The target was an endolysin, an enzyme that breaks down bacterial cell walls. Its sequence: MMKTGKRGIALMHGFEDCRLRAYPDPKTGGKPYTIGWGNTQYADGRPVGPNDVISQARADEEFVFDLITFETMIDKAVKVPLTQNQFDALVSIVYNVGPGSKYKSGILRLKNGQPSTLLRLLNAGDYKGAADQFDVWISKGSAVENGLRRRRAAEKALFLDKSA

The starting design was a 64-residue helical minibinder: SIEKIREFIEELSEIVEKLSKIYPPEVLKEFVKKEVKIFKKESGLSDKEAKRVEKAMFKIIDFL

Here is the predicted structure of the unmutated complex.
Amino acid sequence: MMKTGKRGIALMHGFEDCRLRAYPDPKTGGKPYTIGWGNTQYADGRPVGPNDVISQARADEEFVFDLITFETMIDKAVKVPLTQNQFDALVSIVYNVGPGSKYKSGILRLKNGQPSTLLRLLNAGDYKGAADQFDVWISKGSAVENGLRRRRAAEKALFLDKSA
Amino acid sequence: SIEKIREFIEELSEIVEKLSKIYPPEVLKEFVKKEVKIFKKESGLSDKEAKRVEKAMFKIIDFL
């Protein structure tokens, strides 16, 4: 099973927000508090406290652990060879959009149980077609559309980068 | 270490994927609970780490 490389981690860290000090929920002004790469609870289930501080190293270890689930799902869903760059790009978009379930369509599975167009093209060996599908996952019409277009473009560029 | 955890999740996911053709998620989750307890003892994981591994495996089962 492949694991996410440094380029994938750097790409995600560039688009994700990491806070080493706990911060309040903007809607409540208090609980739940968030720390690191988006955690509101620690591994033991203890909620994040208002004055908690963690190291960058701890935040990064938690992030890498959280990726194992997505790496495994990609390993099970993708039936064609991947370069490290392609794998890293897929991990980034799956992390951000989600893998998919019967409740919400995602990169690996739609609500109806079928693969996304991206996954279908990828498993057919159409790597370019799969790359073009990154541009689809932008929440069109939403307030976050432009930010997602930038992120998808960076992920697509990594997927197409033949240096690895 | 995280590499031992990754190897365990990879190996257990192979088994669970095969069993998912026969058993429902609830049975697979009970199987995973037992396997994680054994791995915890063999690897010296904390209760917290073992729980994270279990939760990761439950997400994988629900995806399969």

The site ran along the target's helical stretch from R58 to A77, flanked by loop residues including M1, K3, A43, D44, L108 and R109. The binder met it with helices 1 and 3. All structures here were computed, and every statement about binding is a prediction from those models rather than a measurement.

The first mutant combined R6→V and K59→S. In helix 1, R6 had lain against target K3 and I68 and formed a salt bridge with E71; in helix 3, K59 had touched target T69. The mutant was a poorer predicted binder than the start. V6 kept only target I68 and S59 made little contact, so both were probably too short.

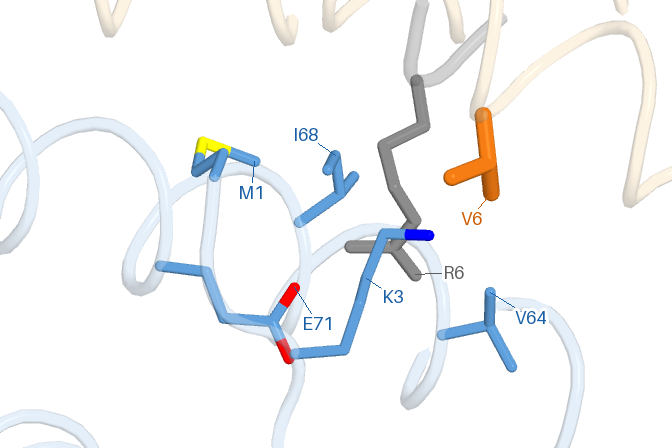
R6→V near target K3, I68 and E71, with the old side chain gray, the new one orange and target residues blue. Each close-up shows one of several predicted models, with close polar atoms joined by dashes; the description keeps to bonds found in a majority of the models.

E14→N and E17→D changed helix 1 opposite target K76, which E14 had grazed and E17 had held in a salt bridge. Predicted binding was about the same, and the start remained the current lead. N14 gained a hydrogen bond to that lysine while D17 lost the bridge, possibly an even trade.

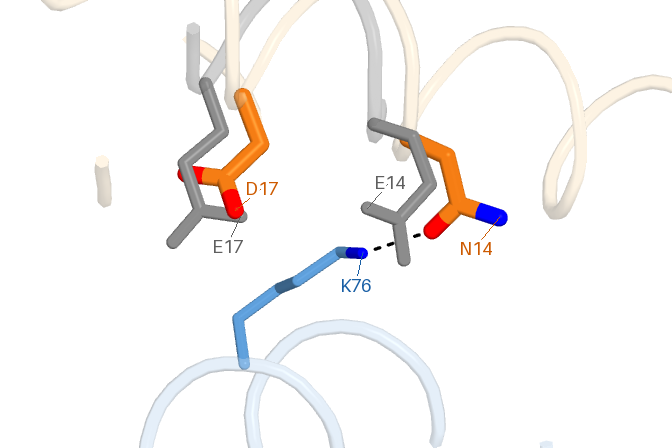
E14→N and E17→D beside target K76.

E10→D and S13→L came next in helix 1. E10 had touched target M1 and hydrogen-bonded to its backbone, while S13 had brushed target T72 and K76. The pair was computed to be unfavorable. D10 lost the hydrogen bond, and L13 pressed against target K76, perhaps too bulky for that spot.

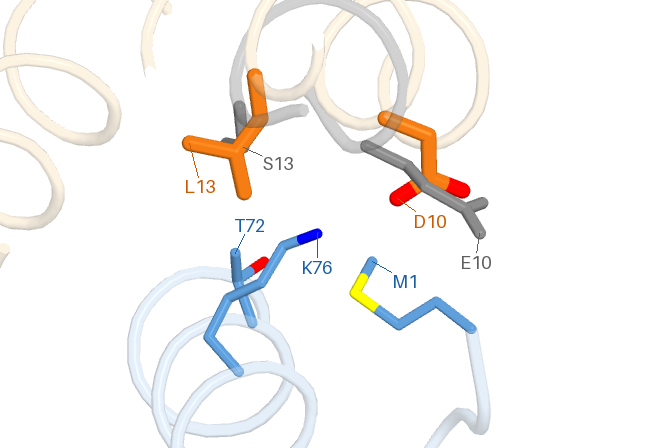
E10→D and S13→L with target M1, T72 and K76.

E35→Q in helix 2 and K55→N in helix 3 replaced residues with no consistent target contact. This mutant was predicted to bind better and became the current lead. N55 settled against target A43 and D44, hydrogen-bonding to the A43 backbone. A short amide suits exposed loop backbone, though Q35, still off the interface, could have contributed.

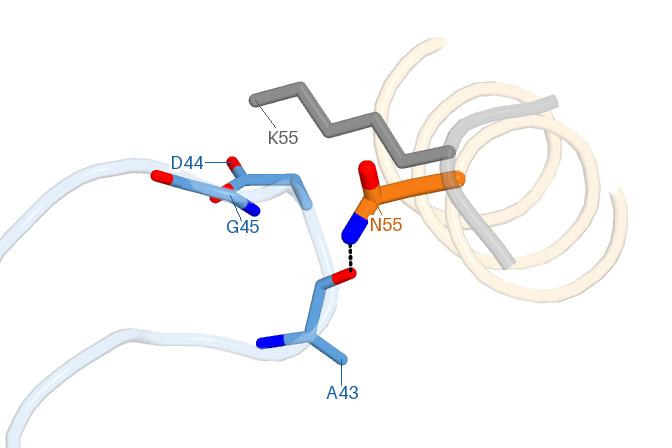
K55→N beside target A43, D44 and G45.

On that background, R6→H was paired with F63→Y. R6 had bridged to target E71, and F63, in helix 3, had nestled among target M73, A77, L108 and R109. The mutations were predicted to diminish binding greatly. H6 lost the salt bridge and Y63 lost target M73; a hydroxyl may fit that largely nonpolar patch poorly.

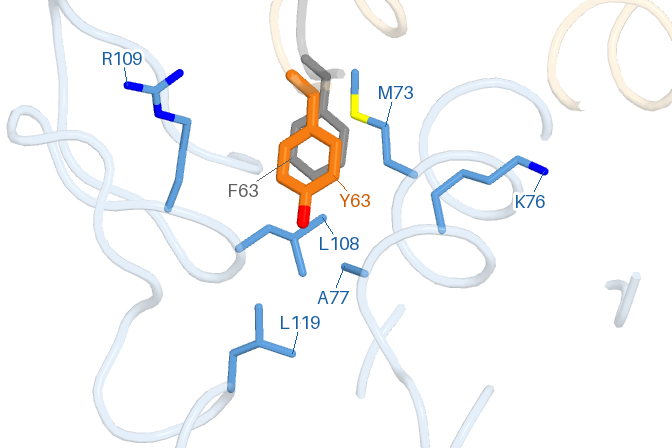
F63→Y among target M73, A77, L108 and R109.

R6→L and E14→D replaced the arginine paired with target E71 and the glutamate skimming target K76. The mutant was predicted to bind worse. L6 touched target V64 and I68 but could form no salt bridge. D14 made one to target K76, although repulsion from nearby target D75 may have offset it.

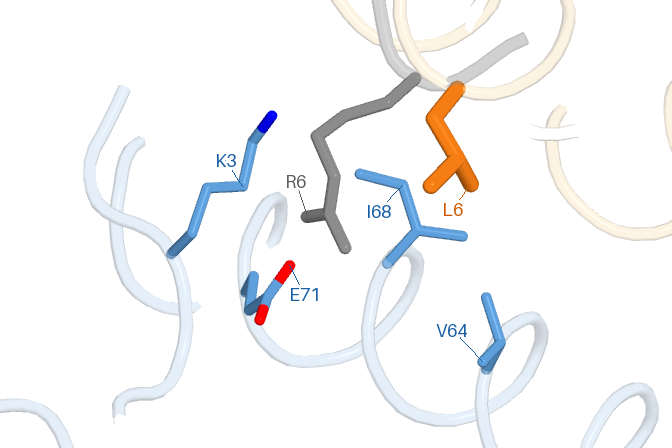
R6→L near target K3, V64, I68 and E71.

E10→D returned with S13→A, at the positions that had hydrogen-bonded to target M1 and brushed target T72 and K76. The result was a better predicted binder, and both mutations were kept. D10 again lost the hydrogen bond and sat near the like-charged target D75, while A13 hardly touched the target, so the contacts did not explain the gain. Alanine's preference for helices might.

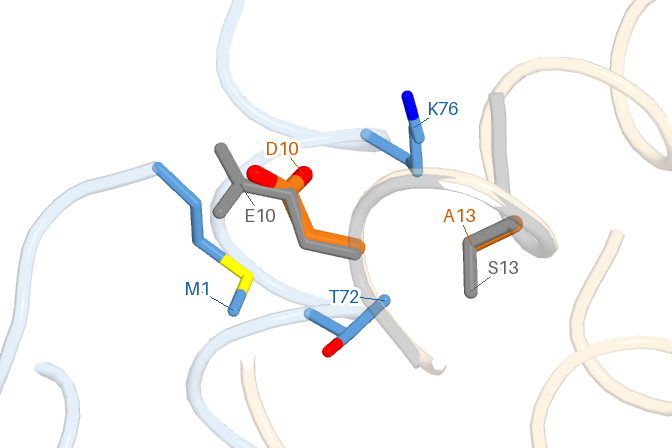
E10→D and S13→A with target M1, T72 and K76.

D10→V and A13→I then altered the same positions, which had rested on target M1 and grazed T72 and K76. Predicted binding fell. V10 kept target M1 and I13 reached target T72, but binder R6 lost target I68. Both new residues were beta-branched, which may have strained the helix.

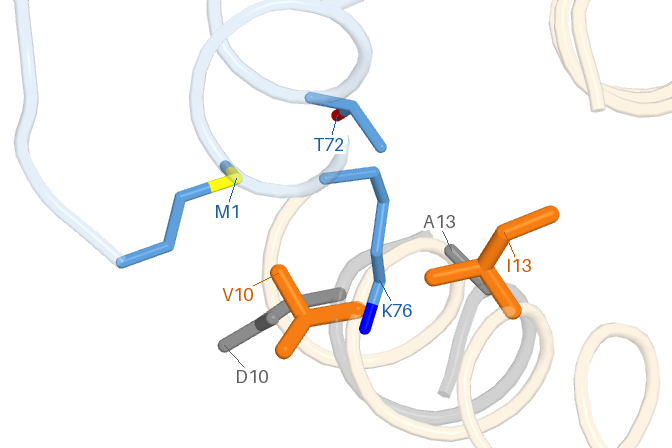
D10→V and A13→I facing target M1, T72 and K76.

E14→N was next combined with E42→K in helix 2. E14 had only skimmed target K76, and E42 had no lasting target contact. The pair was predicted to boost binding, giving a new current lead. N14 hydrogen-bonded to target K76, this time with binder E17's salt bridge intact. That plausibly helped, though K42 could have acted indirectly from outside the interface.

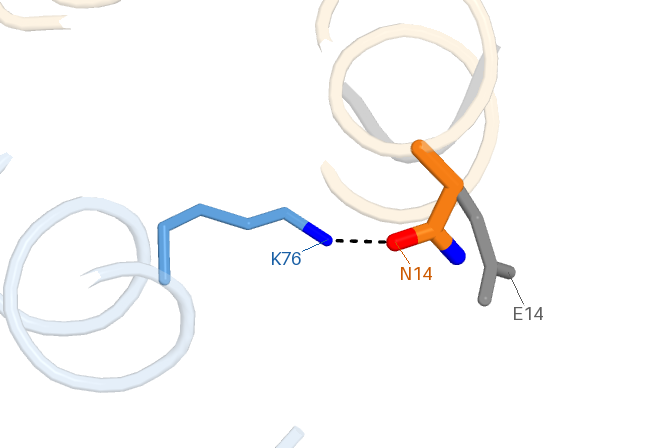
E14→N beside target K76.

D10→L and A56→Y replaced the aspartate on target M1 and a helix 3 alanine just reaching target T69. This was a far poorer predicted binder. L10 kept its contact, and Y56 met target A43, F65 and T69 and hydrogen-bonded to D66. However, binder V53 lost target F65, and binder F63 lost its backbone hydrogen bond to target R109. The large ring may have displaced helix 3.

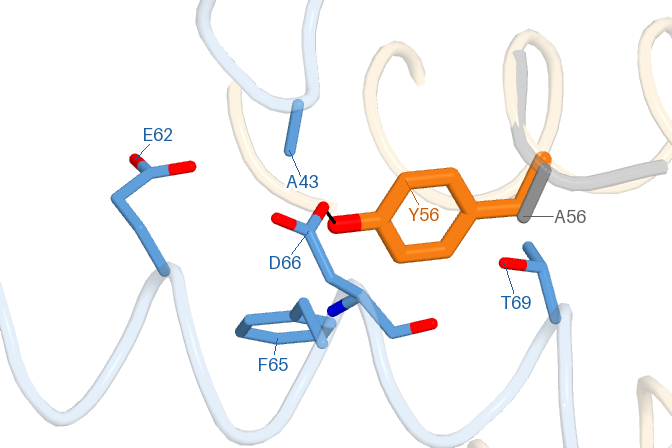
A56→Y among target A43, F65, D66 and T69.

K51→Y and K59→P changed helix 3 lysines that had leaned on target D44 and T69, respectively. They were computed to be unfavorable together. Both contacts survived and Y51 added target A43, but binder R52 lost its salt bridge to target E61. Proline may have distorted the helix.

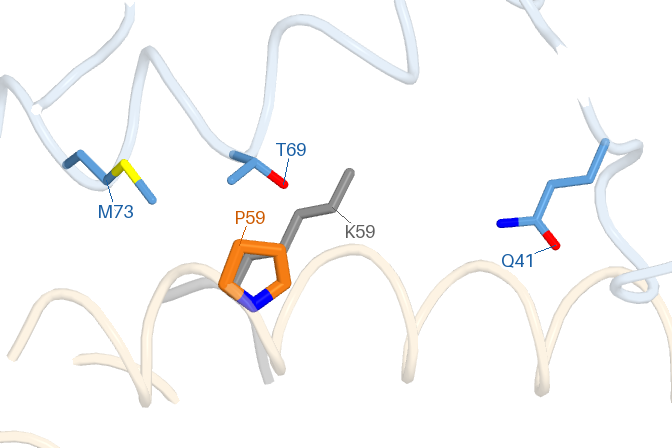
K59→P near target Q41, T69 and M73.

V53→T and N55→H followed, where V53 had touched target F65 and N55 had bonded to the target A43 backbone. Predicted binding was essentially unchanged, so the current lead stayed. T53 nearly lost target F65, while H55 hydrogen-bonded to target Q41 and lay along A43 to G45, perhaps compensating.

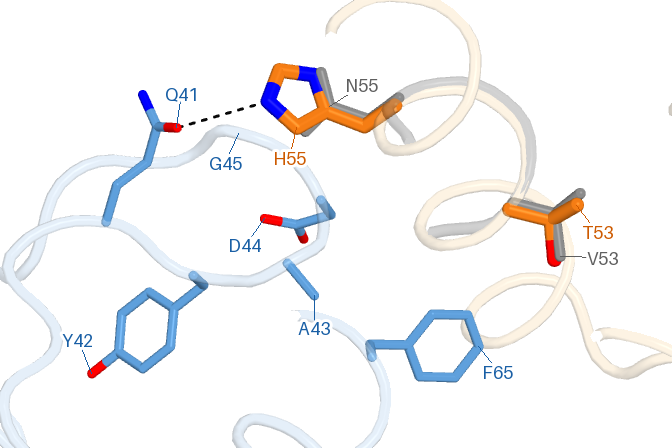
V53→T and N55→H with target Q41, A43, D44, G45 and F65.

R6→I and I9→M changed helix 1 residues that had both contacted target I68, with R6 also holding target K3 and E71. The mutant was predicted to bind far worse. Both replacements still touched target I68, but the salt bridges from binder positions 3 and 6 vanished, suggesting that nonpolar contact could not replace them.

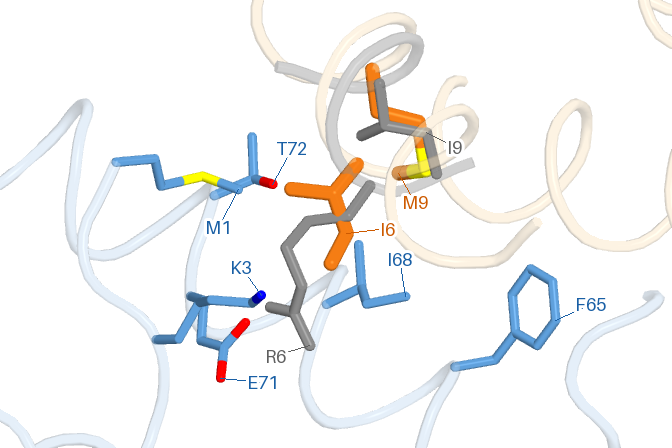
R6→I and I9→M near target K3, I68 and E71.

R52→K and I60→H both lay in helix 3. R52 had bridged to target E61 and E62, and I60 had sat on target T72. The pair was computed to be strongly unfavorable. K52 bridged only to target E62; H60 added target M73, while binder F63 lost target A77. Lysine probably could not span both carboxylates, and histidine may have been too polar.

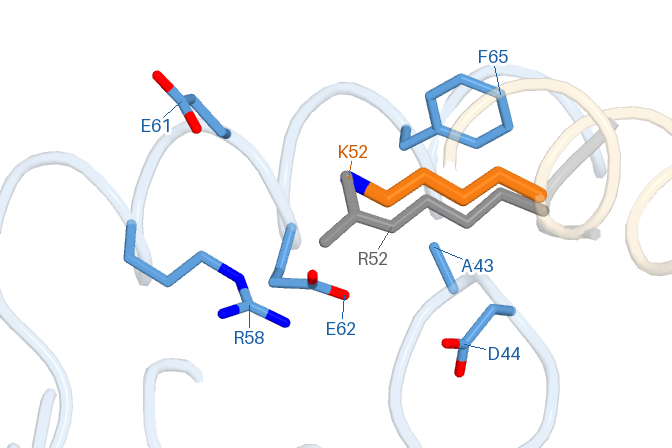
R52→K among target R58, E61, E62 and F65.

R6→K and A13→G replaced the partner of target E71 and the alanine lightly touching target T72 and K76. Predicted binding dropped steeply. Despite its charge, K6 made no salt bridge and kept only target I68. G13 scarcely met the target and may have loosened helix 1.

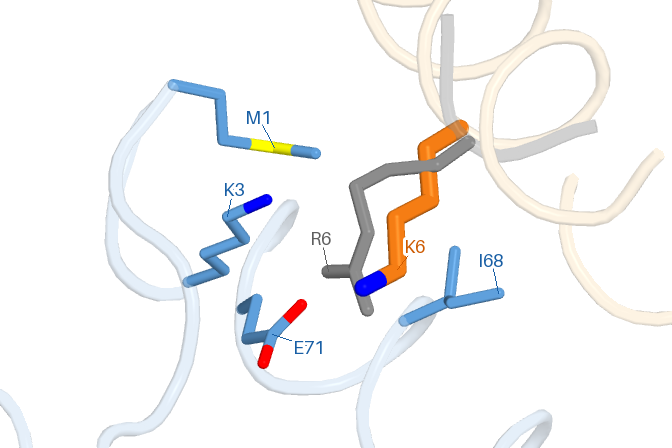
R6→K near target K3, I68 and E71.

R6→M and N55→L changed the residues bonded to target E71 and the target A43 backbone. The result was a much poorer predicted binder. M6 lay against target M1 and K3, and L55 touched only target D44. Neither could replace the lost polar bond, a likely reason for the drop.

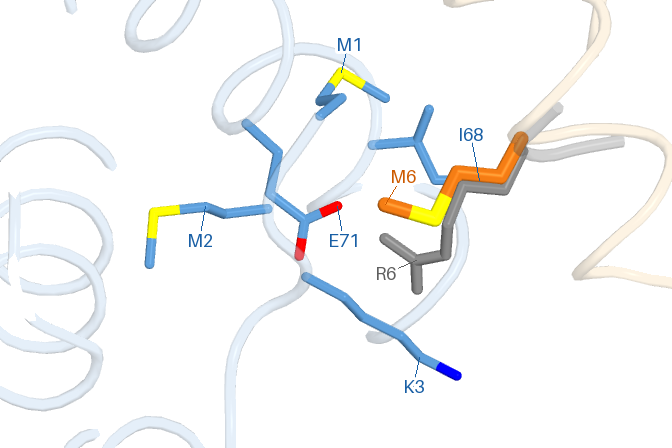
R6→M with target M1, K3, I68 and E71.

The best design was therefore the lead carrying E35→Q, K55→N, E10→D, S13→A, E14→N and E42→K, predicted to bind far better than the start. Its sequence: SIEKIREFIDELANIVEKLSKIYPPEVLKEFVKKQVKIFKKKSGLSDKEAKRVENAMFKIIDFL

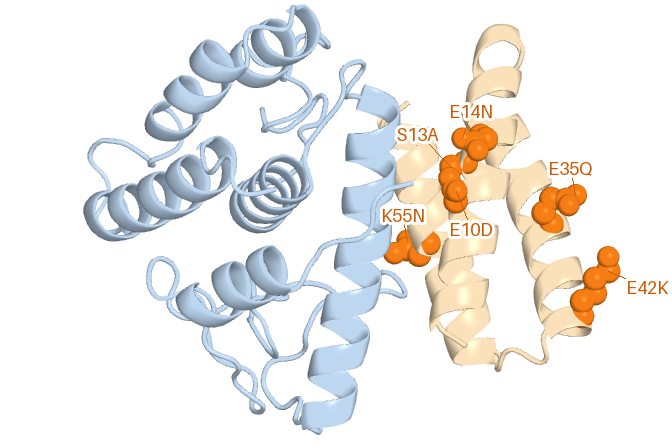
The final complex, with the target pale blue, the binder pale orange and side chains that differ from the start as orange spheres.

Overall, the predictions favored a nonpolar center: binder I2, I5, I9 and V53 over target F65 and I68, binder I60 on target T72, and binder F63 against target M73, A77 and L108. Around it they favored arginine at binder position 6 for target E71 and at 52 for target E61 and E62, binder N14 and E17 for target K76, and a hydrogen-bonding side chain at binder position 55 for the loop around target A43.

Every mutant that replaced binder R6, even with lysine, was predicted to bind worse, although mutations always came in pairs, so single effects remain inferences. The models also favored alanine at binder positions 13 and 56, and argued against bulk there or glycine and proline within the contacting helices.